User: The target is an HMA domain-containing protein from unclassified Actinomycetes.

Target sequence: MSNTQSLLVEGMTCSHCVNSVTTAVSAVPGVESVEIDLVPDGRSTLTVIGDDALSDETLANAVVGAGYTPVSE

Starting antibody Fv, with heavy (HC) and light (LC) chains each numbered sequentially: VH: QVQLQQSGAELVRPGTSVKVSCKASGYLSGNFFIEWIKQRPGQGLEWIGVIFAGNGNTNYNEKFRVKATLTADKSSSTAYMQLSSLTSDDSAVYFCARPGFDYWGQGTLVTVSA VL: DIVMTQAAPSVPVTPGESVSISCRSSKSVLDSNGNIDLFWFLQRPGQSPQVLIYRVSNRYSGVPDRFSGSGSGTAFTLRISRVEAEDVGVYYCMQMDDDSATFGSGTRLEIK

Advisor: All structures and binding effects here come from computation rather than measurement.

User: The first round makes HC F52Y and HC D102R. Is the prediction better, worse or a tie?

Advisor: Far worse. HC F52, in CDR-H2, rests against target T23, while HC D102, in CDR-H3, has no steady partner. The replacements add a hydroxyl and reverse a charge, but the variant cannot be placed reliably, so contacts do not explain the drop.

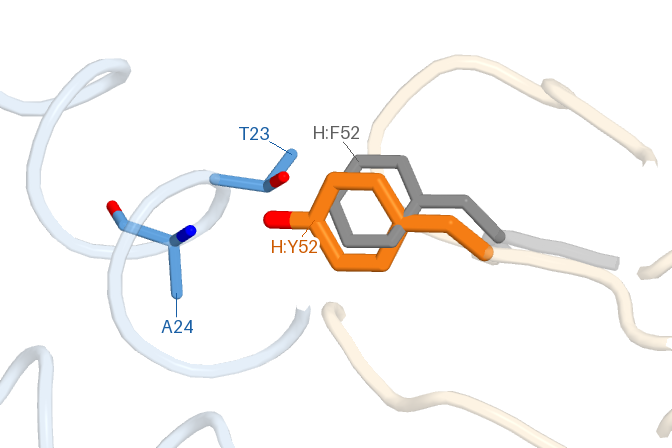
HC F52Y, overlaid on the earlier pose, has its old side chain in gray and its new one in orange, with target T23 and A24 in blue. Only one of the repeated predictions is pictured each time, with dashes for its possible hydrogen bonds; the discussion ignores those that don't recur across predictions.

User: Hypothetically, would HC N31E with HC F33I make binding worse or better?

Advisor: Worse, by prediction. In CDR-H1, HC N31 touches target A24, and HC F33 covers target N19 and S20 on the same helix. Where the new acid and branched side chain sit is uncertain, and either could be responsible.

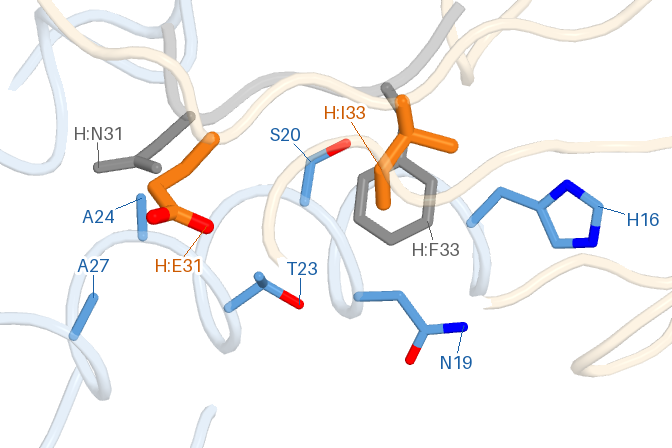
HC N31E and F33I appear with target N19, S20 and A24.

User: Is HC D102R alone a poorer binder than the starting design?

Advisor: Yes, it is predicted to be poorer. The aspartate has no lasting target contact to lose, and the arginine variant has no dependable pose, so the cause is unclear.

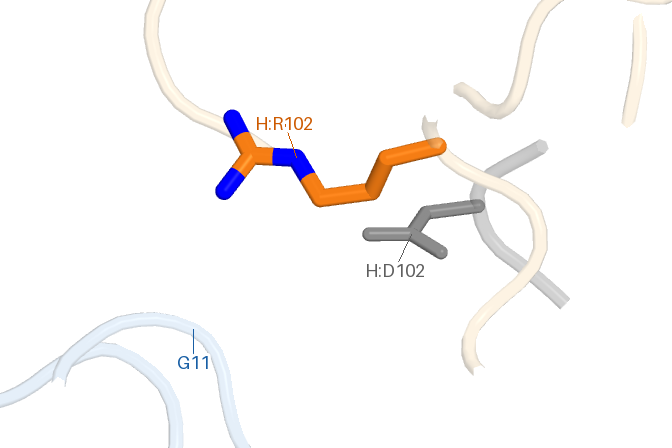
HC D102R is shown with target G11.

User: Does HC N31Y with HC P99V give a stronger binder?

Advisor: No, a weaker one is predicted. HC N31 meets target A24, while HC P99, in CDR-H3, lies against target H16 and C17 and hydrogen-bonds through its backbone to target Y68. The variant's placement is too uncertain to show what replaces those contacts.

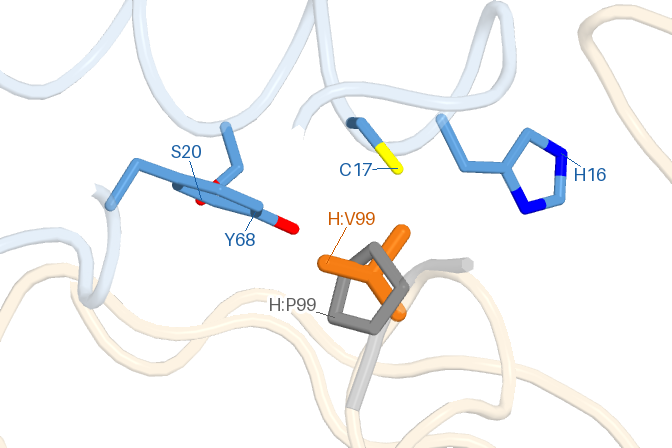
HC P99V appears with target H16, C17 and Y68.

User: Does binding survive HC Y27V and LC F39Y intact?

Advisor: No, predicted binding weakens. HC Y27, in CDR-H1, leans on target A66 and G67, and LC F39, in CDR-L1, on target C14. Losing one ring or making the other more polar might disturb these contacts, but no reliable pose tells which.

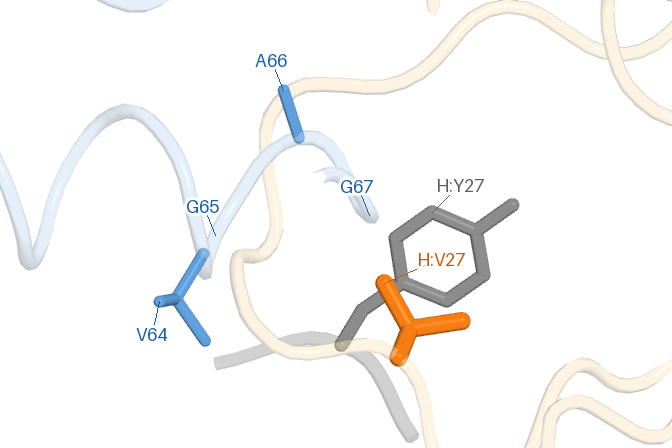
HC Y27V is overlaid on the earlier pose beside target A66 and G67.

User: Is binding better after HC N31Y and HC F33S, or not?

Advisor: Far better in the prediction, and this becomes the best design so far. HC Y31 keeps the contact with target A24 and reaches target G65, adding a backbone-to-backbone hydrogen bond there as HC S29 loses its own bond to that residue. HC S33 trades ring contacts with target N19 and S20 for a hydrogen bond to S20. A small hydroxyl may suit this polar helix face, though this round cannot separate the replacements.

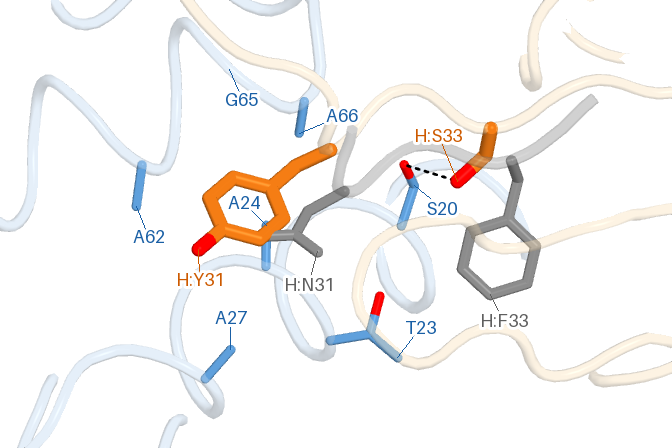
HC N31Y and F33S are shown with target S20, A24 and G65.

User: On that design, how would you tag HC F52Y with LC D97N: better, worse or tie?

Advisor: Better, as computed, and both carry forward. HC F52 lies against target H16, N19 and S20; the tyrosine covers target N19, S20 and T23 and hydrogen-bonds to N19. In CDR-L3, LC D97N removes a charge, keeping the backbone bond to target H16 but losing that to S15. A polar ring plausibly suits the helix, but either replacement could supply the gain.

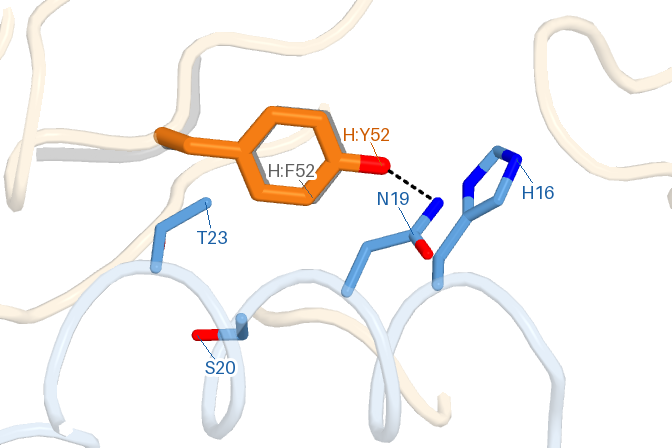
HC F52Y appears with target N19, S20 and T23.

User: Would the reversal HC Y31N make binding worse or better?

Advisor: Neither, by prediction, so HC Y31 stays. Both side chains touch target A24, although backbone bonds from LC D98 to target N19 and LC S100 to target H16 disappear. The ring seems dispensable here, which hints that HC F33S matters in the earlier gain.

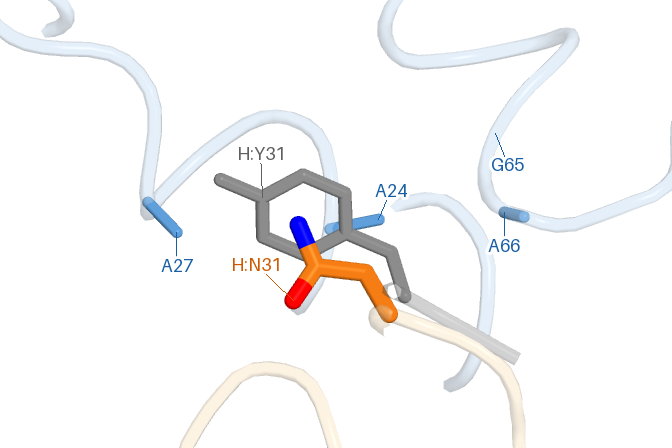
HC Y31N is shown with target A24 and G65.

User: Is HC G54A a poorer binder than the best design so far?

Advisor: No, it is predicted to be better, and it is kept. The CDR-H2 glycine only grazes target T23 and A27, whereas alanine sits against target T23 and A24. Its methyl probably fills a small gap beside the helix and may also steady the loop.

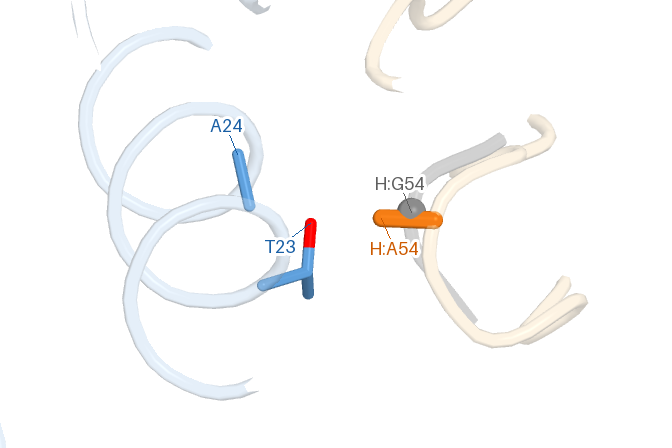
HC G54A appears with target T23 and A24.

User: Does HC G100R with LC Y54R make a stronger binder?

Advisor: No, it is expected to bind about as well, and neither is kept. In CDR-H3, HC G100 skims target T13, C14 and C17; arginine contacts target C17 and Y68 and hydrogen-bonds to Y68 and the G67 backbone. In the framework, LC R54 retains target T13 and adds a salt bridge to target D41. However, bonds from HC R98 to target G67 and HC P99 to target Y68 vanish, perhaps cancelling the gains.

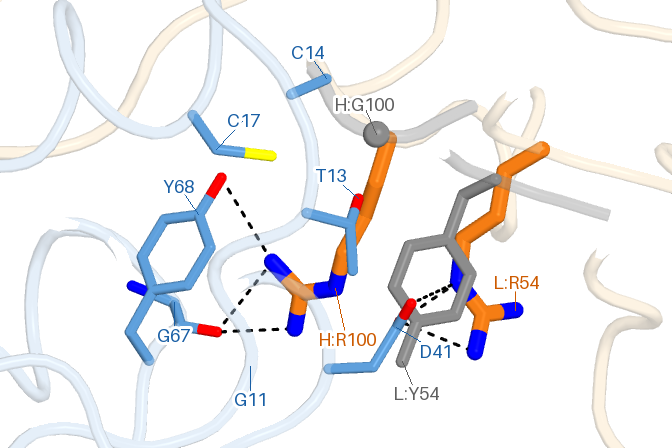
HC G100R and LC Y54R are shown with target T13, C17, D41 and Y68.

User: Does binding survive HC D102R intact in the current design?

Advisor: Yes, predicted binding is about the same, and the replacement is not adopted. Neither side chain holds a steady target contact. Elsewhere, HC W47 gains target H16 and LC Y60 gains target T13, while HC Y27 loses target G67 and HC L28 loses target V64, possibly an even trade.

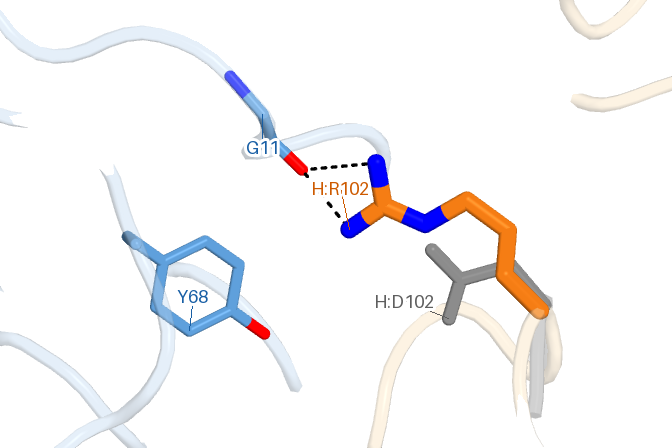
HC D102R appears with target G11 and Y68.

User: Is binding better after HC N55S and HC G100L, or not?

Advisor: Not better: it is predicted to be far worse. Shortening HC N55, in CDR-H2, leaves little contact with target T23. HC L100 presses on target C17, which glycine only brushes, but the backbone bond from HC P99 to target Y68 is lost. The added bulk may displace the loop, though either replacement could contribute.

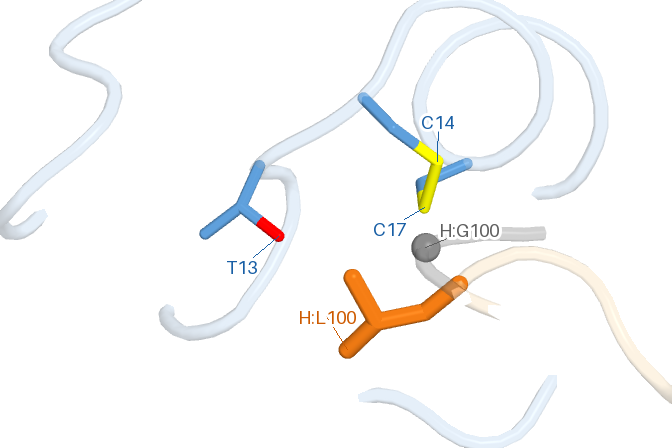
HC G100L is shown with target T13, C14 and C17.

User: Which tag fits HC P99V with HC D102R: better, worse or tie?

Advisor: Better, by prediction, making this the best design so far. Valine gives up proline's contacts with target H16 and C17 and its bond to Y68, settling against target G67 and Y68. HC R102 hydrogen-bonds to the target G11 backbone, where aspartate has no steady contact, and HC R98 gains a bond to the target G65 backbone. Since arginine alone ties on the same design, removing the rigid proline may let CDR-H3 rearrange and bring it within reach.

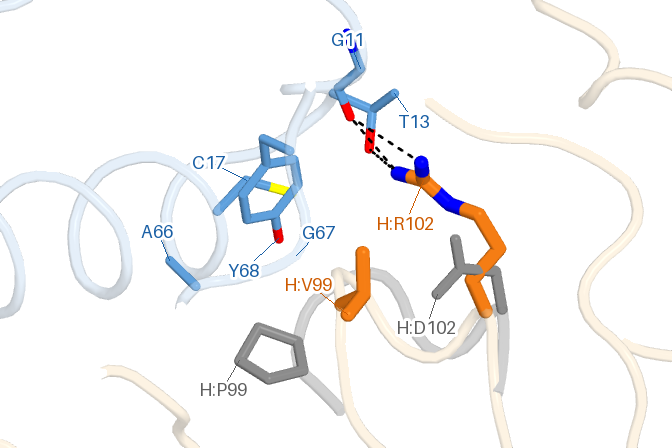
HC P99V and D102R appear with target G11, G67 and Y68, with the old binder overlaid on the new pose.

User: Would HC Y52L with LC M96I make that design worse or better?

Advisor: Far worse, as modelled. HC Y52 spans target N19, S20 and T23, and LC M96, in CDR-L3, nestles against target C14 and H16. Branched side chains may fit poorly in place of a flat ring and a flexible methionine, but without a trustworthy pose that remains a guess.

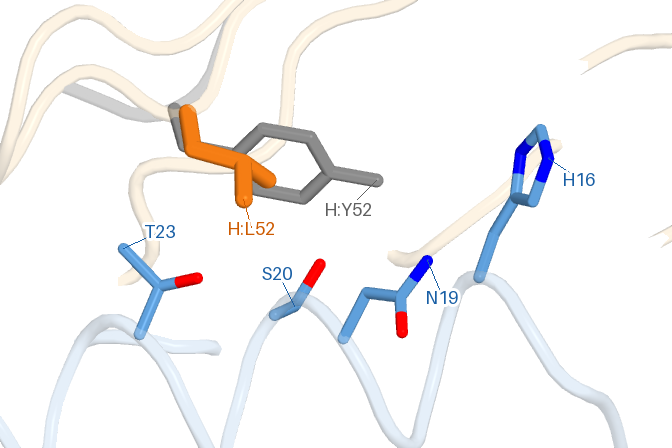
HC Y52L is overlaid on the earlier pose near target N19, S20 and T23.

User: Is LC M96T with LC N97R a poorer binder than the best design so far?

Advisor: Yes, poorer in the prediction. LC T96 keeps target H16 and gains a backbone bond to target S15, but loses methionine's contact with target C14. LC R97 loses asparagine's backbone bonds to target S15 and H16. New bonds from LC D99 to target H16 and N19 apparently do not compensate.

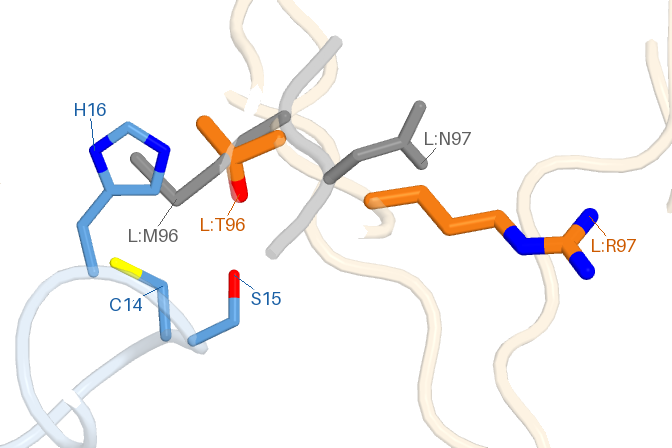
LC M96T and N97R are shown with target C14, S15 and H16.

User: Is the variant with HC E35D and LC A101Q a stronger binder?

Advisor: No, it is predicted to be far weaker. HC E35, in CDR-H1, hydrogen-bonds to target H16, which LC A101, in CDR-L3, just brushes. The shorter acid may fall short of the histidine, or glutamine may crowd it; the pose is too uncertain to decide.

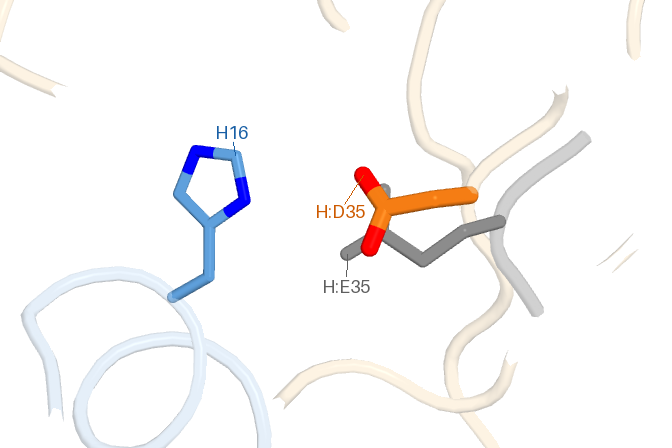
HC E35D appears with target H16.

User: Does binding survive HC Y31N and LC M96V intact?

Advisor: No, computed binding weakens greatly. HC Y31 now touches target A24, V28, N61, A62 and G65, while asparagine reaches only A24. LC V96 retains methionine's contacts with target C14 and H16, but hydrogen bonds from HC R102 to target G11 and LC D37 to the target S15 side chain disappear. The ring may matter more now that it bridges the helices, though the valine could share the blame.

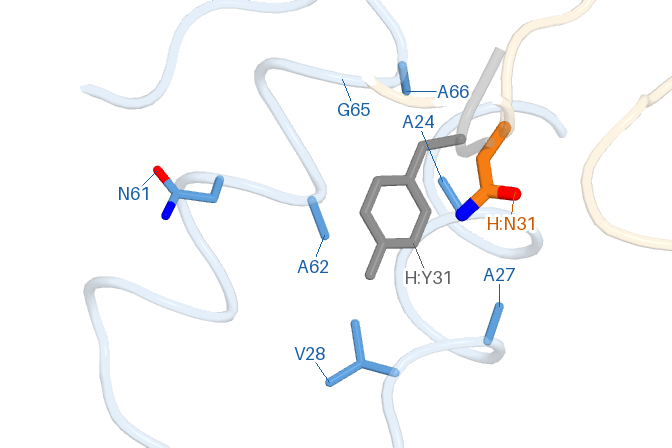
HC Y31N is shown with target A24, V28, N61, A62 and G65.

User: Is binding better after HC Y52N and LC D99F, or not?

Advisor: No, it is predicted to be far worse. The pose shifts: HC N52 bonds to the target G67 backbone instead of covering target N19, S20 and T23, and HC Y31 moves from target A24 and V28 to G11 and T13. In CDR-L3, LC D99 only grazes target H16, and phenylalanine merely skims H16 and N19. Losing the HC ring may release the helix, but its effect is not isolated.

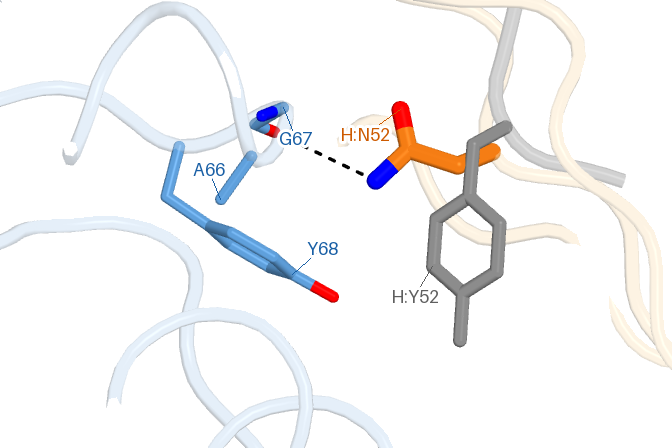
HC Y52N appears with target A66, G67 and Y68, with the old binder overlaid on the new pose.

User: Which design is best overall?

Advisor: The one carrying HC N31Y, F33S, F52Y, G54A, P99V and D102R with LC D97N. It is predicted to bind far better than the start, and its interface is confidently modelled.

Final sequence: VH: QVQLQQSGAELVRPGTSVKVSCKASGYLSGYFSIEWIKQRPGQGLEWIGVIYAANGNTNYNEKFRVKATLTADKSSSTAYMQLSSLTSDDSAVYFCARVGFRYWGQGTLVTVSA VL: DIVMTQAAPSVPVTPGESVSISCRSSKSVLDSNGNIDLFWFLQRPGQSPQVLIYRVSNRYSGVPDRFSGSGSGTAFTLRISRVEAEDVGVYYCMQMNDDSATFGSGTRLEIK

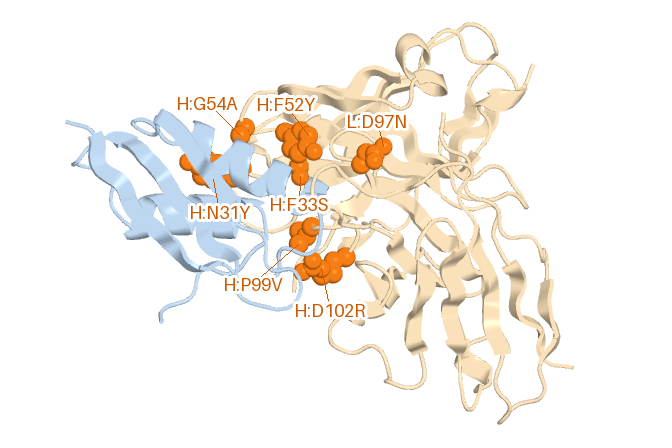
The whole final complex shows the target in pale blue, the binder in pale orange and side chains that differ from the start as orange spheres.

User: What does this target want from a binder?

Advisor: Along the target helix from N19 to A24, the predictions favor rings interspersed with small side chains: tyrosine at HC 52, a serine hydrogen bond at HC 33 and alanine at HC 54, the only replacement that improves predicted binding when made alone. Tyrosine at HC 31 spans from there to the helix carrying target G65.

Around target C14, S15 and H16, they favor keeping the long acid HC E35, the hydrogen-bonding LC D37, the hydrophobic LC F39 and M96, and the backbone bonds of CDR-L3. In CDR-H3, they favor HC V99 against target G67 and Y68, with arginines at HC 98 and 102 reaching the target backbone. That depends on context, since variants of the starting design carrying HC P99V or D102R fare worse.

The predictions argue against removing the rings at HC 31 and 52 from the final design, shortening HC E35 or N55, or putting branched residues at LC 96, although each warning rests on paired replacements. Bulk at HC 100, also tried only in pairs, adds contacts while others disappear and brings no predicted gain.